Minibinder variants against a Phycisphaerae tail terminator

The target was the tail terminator from Phycisphaerae bacterium.

Target sequence: MVRKLMAEIADIATAMVDALNGHTFPMAFTATREYAPLADLKDMGVLHVTVVPSGIELLPLARHLAQDDVTVDVAIQQKLKTMDVAESDVLMAMVELIGDYIRQRGTFAPGQWLGATNLPIYSQEHMREMRVFTSVISVTLRVHKQWPG

Starting binder: SSSDEGETKEEKRERYADALAVAQAFQKQLLKNKEAAQKKLAKVLKDKKEDPEEEPAYSQNELFMKLWLKFVDRNIAKNQRQIDRFEAVLAQ

Computed backbone of the complex, before any changes:
Amino acid sequence: MVRKLMAEIADIATAMVDALNGHTFPMAFTATREYAPLADLKDMGVLHVTVVPSGIELLPLARHLAQDDVTVDVAIQQKLKTMDVAESDVLMAMVELIGDYIRQRGTFAPGQWLGATNLPIYSQEHMREMRVFTSVISVTLRVHKQWPG
Amino acid sequence: SSSDEGETKEEKRERYADALAVAQAFQKQLLKNKEAAQKKLAKVLKDKKEDPEEEPAYSQNELFMKLWLKFVDRNIAKNQRQIDRFEAVLAQ
């Protein structure tokens, strides 16, 4: 039913936020669930991690089997202070650590990790023109469901 | 064929009708996301005009918002193709 599926993608995104906030990373952040990965420029002085439900592919395969592939974008952003390579390298390492944690955890109920992409690893346009590091990890999680019948 | 043996035409139509309803509900959410992004872009453009000393910062925010609107539009288009596929099945 429609209400169940909308709860499903929200539950997956919330579970990911809770998992990220429950794990200790080298840099502090509080992950949030949003419908757009936006920050006011004044808010980007600290590391922002935003979990955005971005897609669902519905595969009504057979009478007793359905497969939903849910896509959640994890936006990782911070305004750069010095523009030194070392500053960007720290944020690149955080992107890798966040992506690795999501993969290793594997489950964000009711979804199971299927894959992720991080291309481009960061936006050169945002860095040059905005002095903002921006990276997006698109995570796909699979839900297997049985249709009533 | 990929259909369960013994599934009626009406049972198959119910599965696809349910999937269509979900895809349509998700499209409404994507359109809300687009509207929110458009409102934030409008605020950035207004602030840029009203605060010329900070114009370079607002021009940077403008570029970010425009990129995000491309992502949202791409996701809307992908989901619309999914809606179209389900509607075609239900029209048979």

All structures and binding effects here were computed, so experiments might show otherwise.

1. Tyr16→Lys + Ala19→Arg changed two first-helix residues that lay against target Pro60 and Leu58, respectively. After these swaps, predicted affinity was about the same, and the starting binder stayed the parent (the best design so far). Lys16 made no lasting contact, while Arg19 kept target Leu58 and added a salt bridge to Asp68, perhaps offsetting the loss.

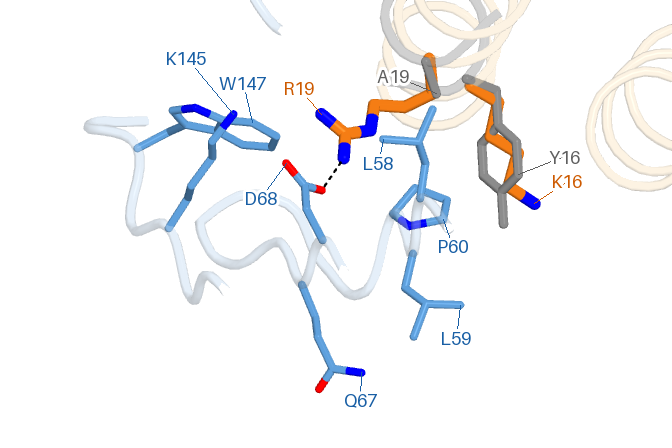
Tyr16→Lys + Ala19→Arg near target Leu58, Pro60 and Asp68, with old side chains gray, new ones orange and target residues blue. These views use one predicted model apiece and draw its polar contacts as dashes; some don't hold up in repeat predictions, and the text doesn't count them.

2. Asp4→Thr + Phe26→Asn + Asn33→Asp replaced a ring resting on target Met6, Ile9 and Ser54 through Ile56, plus residues hydrogen-bonded to the backbone of target Arg63 and Tyr35. Once these were in, predicted binding was looser. No reliable complex emerged; losing the ring was a plausible but unisolated cause.

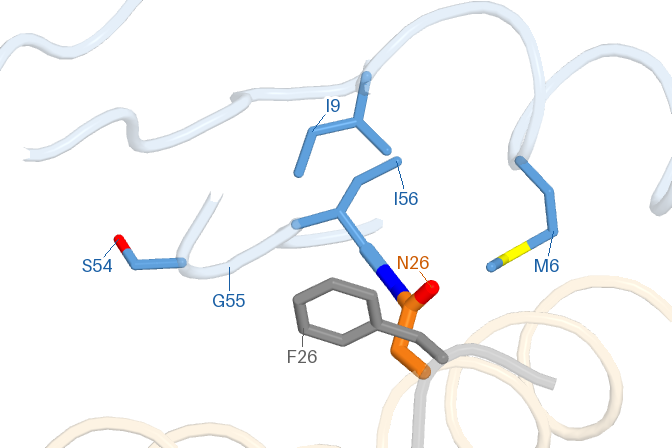
Phe26→Asn near target Met6, Ile9 and Ile56.

3. Val22→Ser + Ala25→Glu altered the first helix, where Val22 nestled against target Val2, Leu5 and Leu58, and Ala25 grazed Val2. Per the model, the pair probably enhanced recognition, and it became the parent. Ser22 only brushed target Leu5 and Leu58, as Glu25 did Met6, so the contacts did not explain the gain.

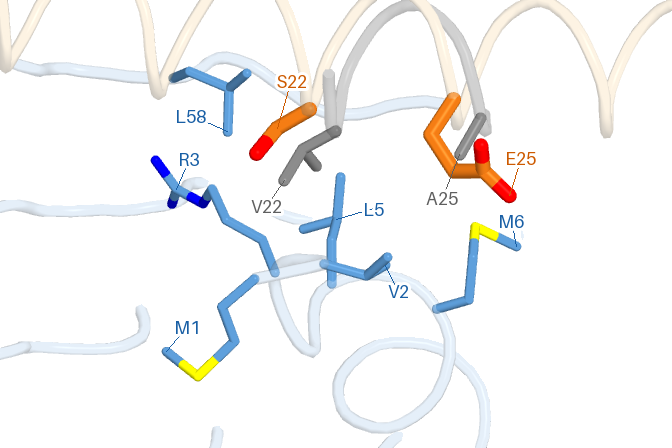
Val22→Ser + Ala25→Glu near target Val2, Leu5, Met6 and Leu58.

4. Ala19→Leu + Ser22→Val + Leu63→Met changed two residues skimming the target's Leu58 patch and a second-helix leucine on target Met130. The predicted effect was strongly favorable, and all three were carried forward. In a shifted pose, Leu19 covered target Leu58, Pro60 and Trp147, Val22 met Met1, Val2, Leu5 and Leu58, and Met63 reached Tyr122. Fuller hydrophobic burial probably helped, though no single swap could be credited.

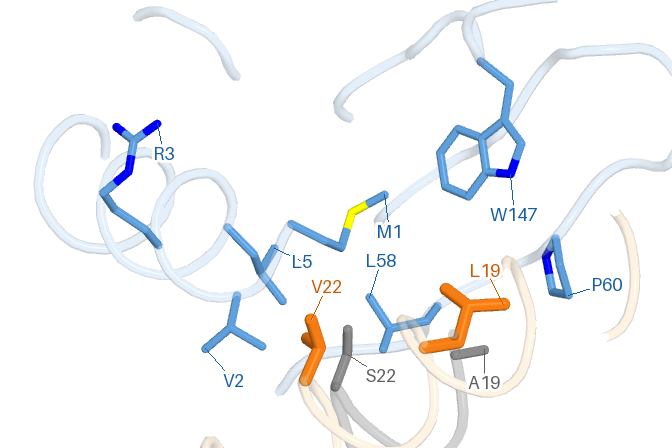
Ala19→Leu + Ser22→Val near target Val2, Leu5, Leu58, Pro60 and Trp147.

5. Asn79→Gln lengthened a second-helix residue in marginal contact with target Ile56. So changed, the binder was predicted to bind less readily. Gln79 hydrogen-bonded to that residue's backbone, but the binder moved and lost bonds from Asn33 and Lys40 to target Pro53 and Pro37, apparently a poor trade.

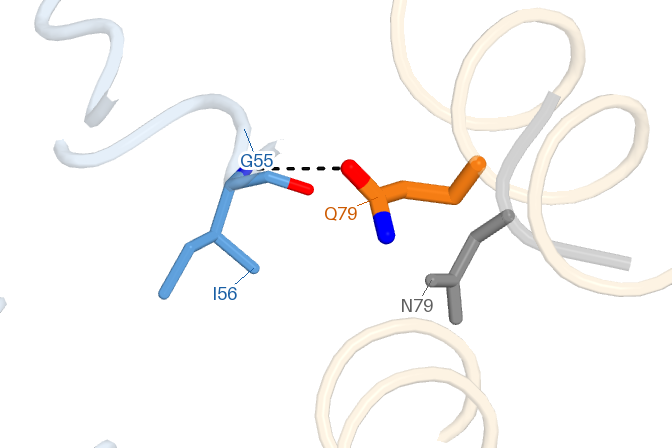
Asn79→Gln near target Gly55 and Ile56.

6. Ala57→Ser added a hydroxyl early in the second helix, where alanine sat against target Leu41. With this swap made, binding was expected to be far poorer. Ser57 held no stable contact and the pose changed, suggesting that a polar group suited this greasy spot badly.

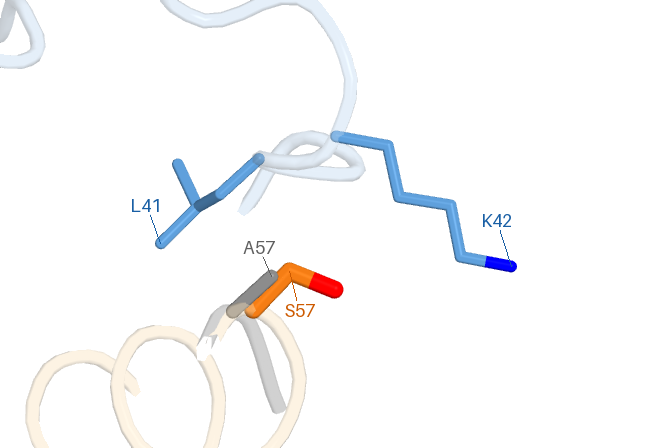
Ala57→Ser near target Leu41 and Lys42, with the old binder overlaid on the new pose.

7. Phe26→Tyr + Ala57→Gln altered the ring on target Ile9 and Ser54 through Ile56, and the alanine on target Leu41. Afterward, computed affinity was much lower. In the displaced binder, Tyr26 touched target Met6 and bonded to the Ser54 backbone, while Gln57 hardly reached target Asp40 and Leu41. Added polarity at either site could have been responsible.

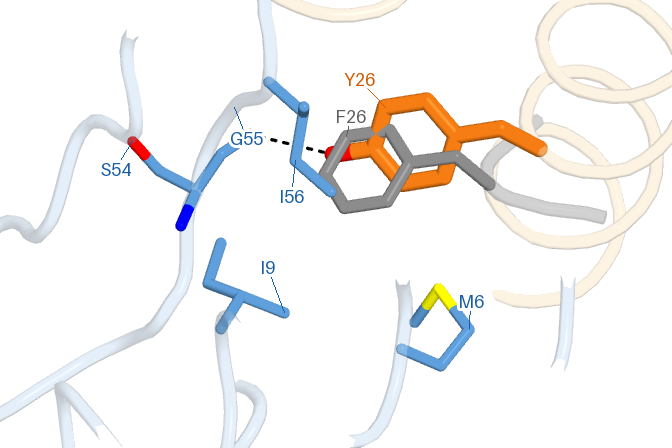
Phe26→Tyr near target Met6, Ile9 and Ser54.

8. Glu7→Arg + Lys40→Asp + Glu54→Val changed three charges. Glu7 had no regular partner, Lys40 bonded to the backbone of target Ala36 and Pro37, and loop residue Glu54 touched target Leu41 and salt-bridged Lys79 and Arg131. Once altered, the modelled binder bound far more loosely. None of the new residues held contact and the pose moved, probably because polar anchors were gone.

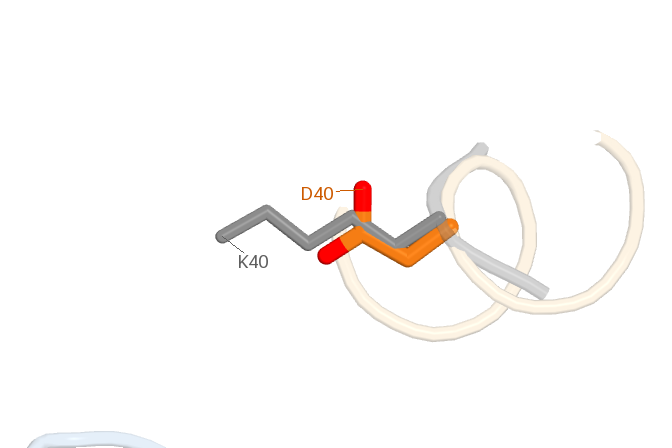
Lys40→Asp, with the old binder overlaid on the new pose and no target residue near enough to draw.

9. Ala37→Arg enlarged a first-helix residue that just reached target Ala36. Per the model, this probably impaired recognition severely. Arg37 leaned on that alanine, but the binder shifted, losing packing against target Met6 and Tyr35. The long side chain may not have fitted the parent's pose.

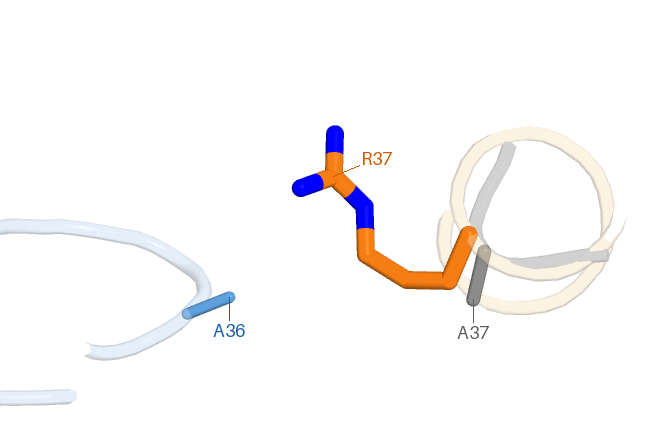
Ala37→Arg near target Ala36, with the old binder overlaid on the new pose.

10. Leu19→Trp enlarged the residue covering target Leu58, Pro60 and Trp147. The prediction was strongly unfavorable. Trp19 lay along target Leu58 through Pro60 but missed Trp147, and binder Tyr16 left target Pro60 as the pose changed. The indole was probably too bulky.

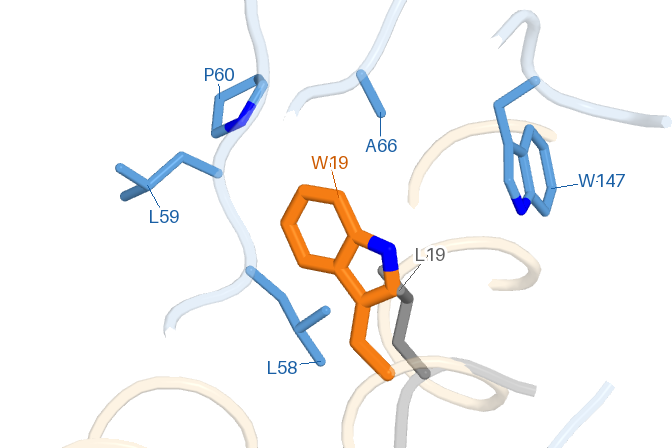
Leu19→Trp near target Leu58, Leu59, Pro60 and Trp147.

11. Ala57→Ile + Tyr58→His + Asn79→Ser changed two residues on target Leu41 and one grazing Ile56. This variant was predicted to bind about as before, and the parent stayed. Ile57 and His58 both kept target Leu41, with Ile57 adding Lys79, Arg131 and Val132, while Ser79 disengaged. Position 57 seemed to tolerate nonpolar bulk.

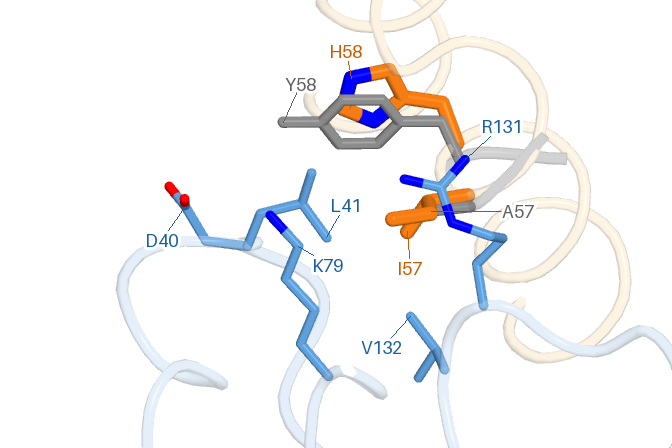
Ala57→Ile + Tyr58→His near target Leu41, Lys79, Arg131 and Val132.

12. Ala36→Ile + Lys78→Pro replaced a binder alanine on target Tyr35 and a lysine with no consistent partner. With both made, binding was expected to be much poorer. The pose shifted, Ile36 only brushed target Ala36, and Pro78 remained unengaged. Crowding by isoleucine or helix distortion by proline could have explained it.

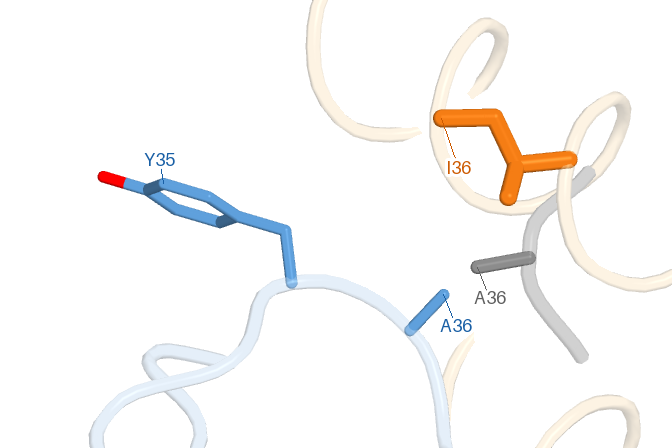
Binder Ala36→Ile near target Tyr35 and Ala36.

13. Phe64→Tyr + Lys78→His changed that same lysine and a second-helix ring seated among target Pro37, Ile121, Thr134 and Val136. After these swaps, predicted affinity was far lower. In a new pose, Tyr64 hydrogen-bonded to target Gln77 and the Pro37 backbone but left the other three, while His78 grazed target Glu57. The hydroxyl may have disfavored the largely nonpolar pocket.

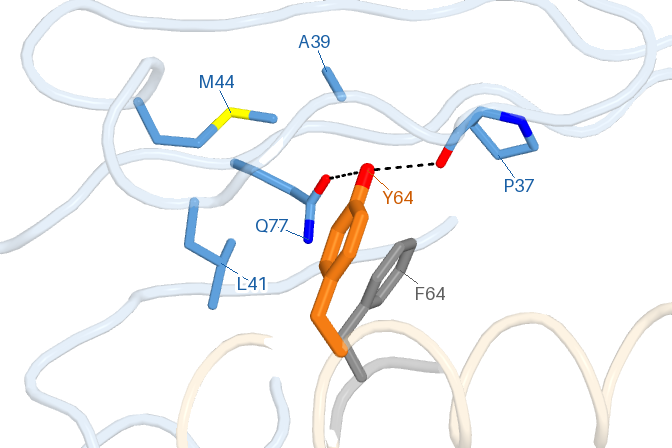
Phe64→Tyr near target Pro37 and Gln77, with the old binder overlaid on the new pose.

14. Gln29→Leu replaced a first-helix amide lying against target Tyr35. Once it carried leucine, the binder was predicted to bind more tightly, and it became the parent. Leu29 kept the same partner, and binder Asn61 gained packing on target Leu38 and Val132. A hydrocarbon side chain probably suited the aromatic ring better.

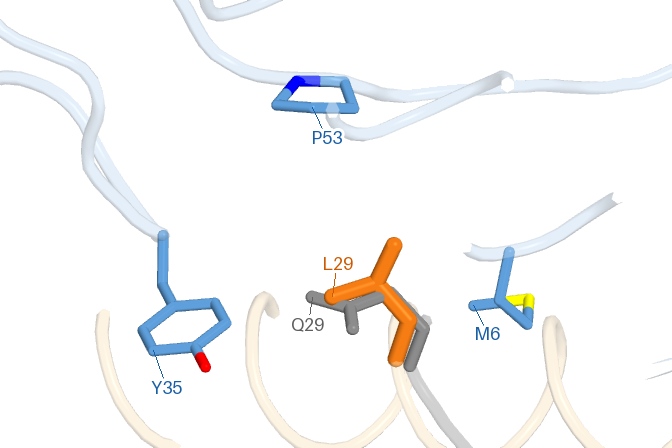
Gln29→Leu near target Met6, Tyr35 and Pro53.

15. Lys40→Val + Gln60→Gly + Phe64→Asn replaced the pocket ring and two residues bonded to target backbone, Lys40 at Leu38 and Gln60 at Glu129, Arg131 and Val132. Per the model, recognition probably suffered greatly. Val40 and Gly60 made only glancing contacts in the altered pose, and Asn64 bonded to target Leu38 and Gln77. Any of the lost anchors could have mattered.

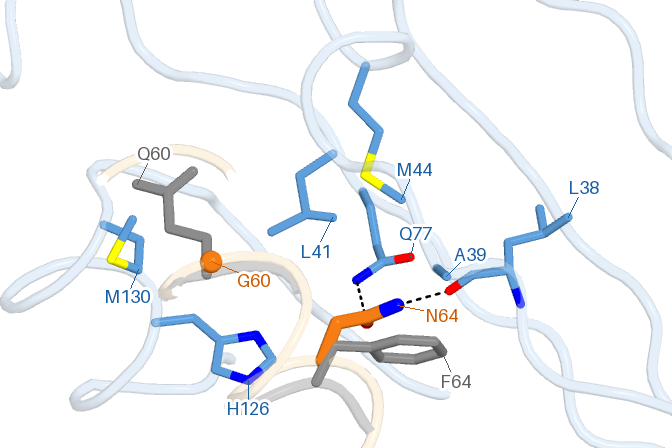
Gln60→Gly + Phe64→Asn near target Leu38, Leu41, Gln77 and Met130, with the old binder overlaid on the new pose.

16. Leu67→Phe enlarged a second-helix residue resting on target Ile121. The computed effect was strongly unfavorable. Phe67 met target His126 and Val136 instead, and the first helix lost contacts with target Met6, Tyr35 and Ser54. The ring may have levered the binder out of position.

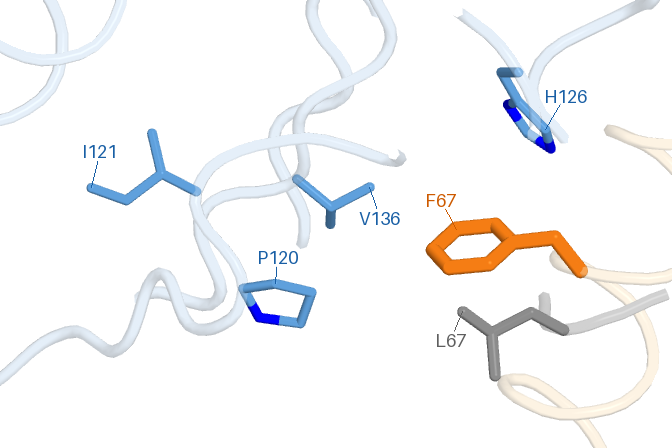
Leu67→Phe near target Ile121, His126 and Val136.

17. Asp4→Arg + Leu67→Val changed a loop residue bonded to the backbone of target Arg63 and the leucine on target Ile121. The resulting binder was predicted to bind much as before, so the parent stayed. Arg4 let go, while Val67 kept its partner, suggesting that the loop bond was dispensable and a smaller aliphatic residue sufficed.

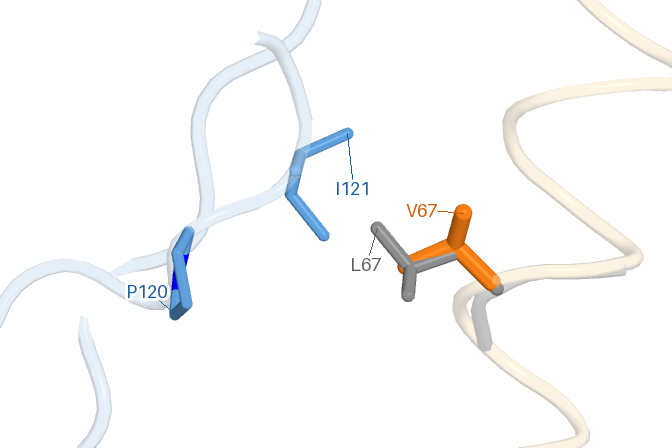
Leu67→Val near target Pro120 and Ile121.

18. Phe26→Tyr + Ala36→Asp + Phe86→Leu altered binder residues on the target's Ile9 patch, Tyr35 and Leu58, respectively. With all three made, binding was expected to be far poorer. No dependable pose remained to explain it, though added polarity at two packing sites was a reasonable suspect.

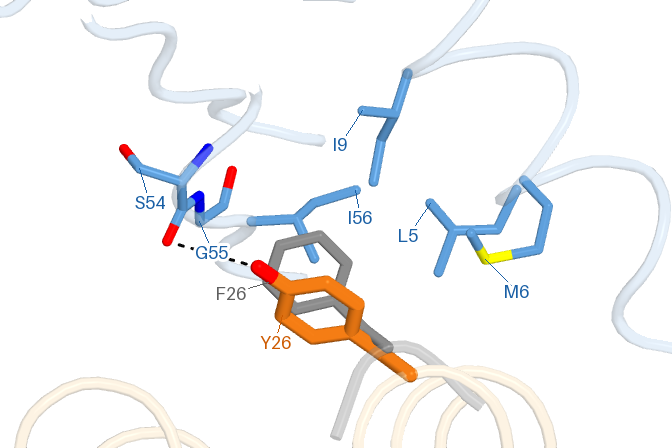
Phe26→Tyr near target Met6, Ile9 and Ile56.

The best design was variant 14, which differed from the start by Ala19→Leu + Ala25→Glu + Gln29→Leu + Leu63→Met. It was predicted to bind far better than the starting binder, with a confidently modelled interface.

Final binder: SSSDEGETKEEKRERYADLLAVAQEFQKLLLKNKEAAQKKLAKVLKDKKEDPEEEPAYSQNEMFMKLWLKFVDRNIAKNQRQIDRFEAVLAQ

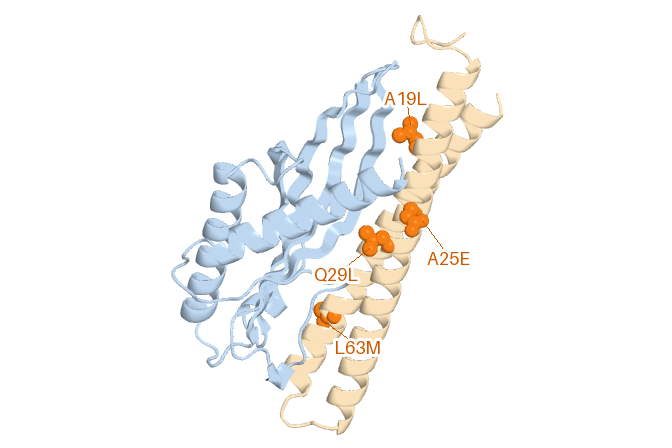
The final complex, with the target pale blue, the binder pale orange and side chains that differ from the start as orange spheres.

Overall, the predictions favored two helices with closely fitted hydrophobic side chains. On the first, that meant Leu19 and Val22 around target Leu58, Phe26 between target Ile9 and Ile56, and Leu29 on target Tyr35, although one improved variant had serine at 22. On the second, it meant a nonpolar residue at 57 against target Leu41, Phe64 in the target's Pro37 and Val136 pocket, and leucine or valine at 67 on target Ile121. Binder Trp68 also packed there, on target Pro37 and Val136, but was never varied.

The favored pose also used hydrogen bonds from binder Asn33, Lys40, Gln60, Asn75 and Gln82 to the target backbone, and a salt bridge from Glu54 to target Lys79. Single swaps argued against Trp19, Arg37, Ser57, Phe67 and Gln79 in the binder, while combined swaps cautioned against polar replacements for Phe26 or Phe64 and against a helix proline. In these predictions, a new hydrogen bond was a poor reason to disturb existing packing.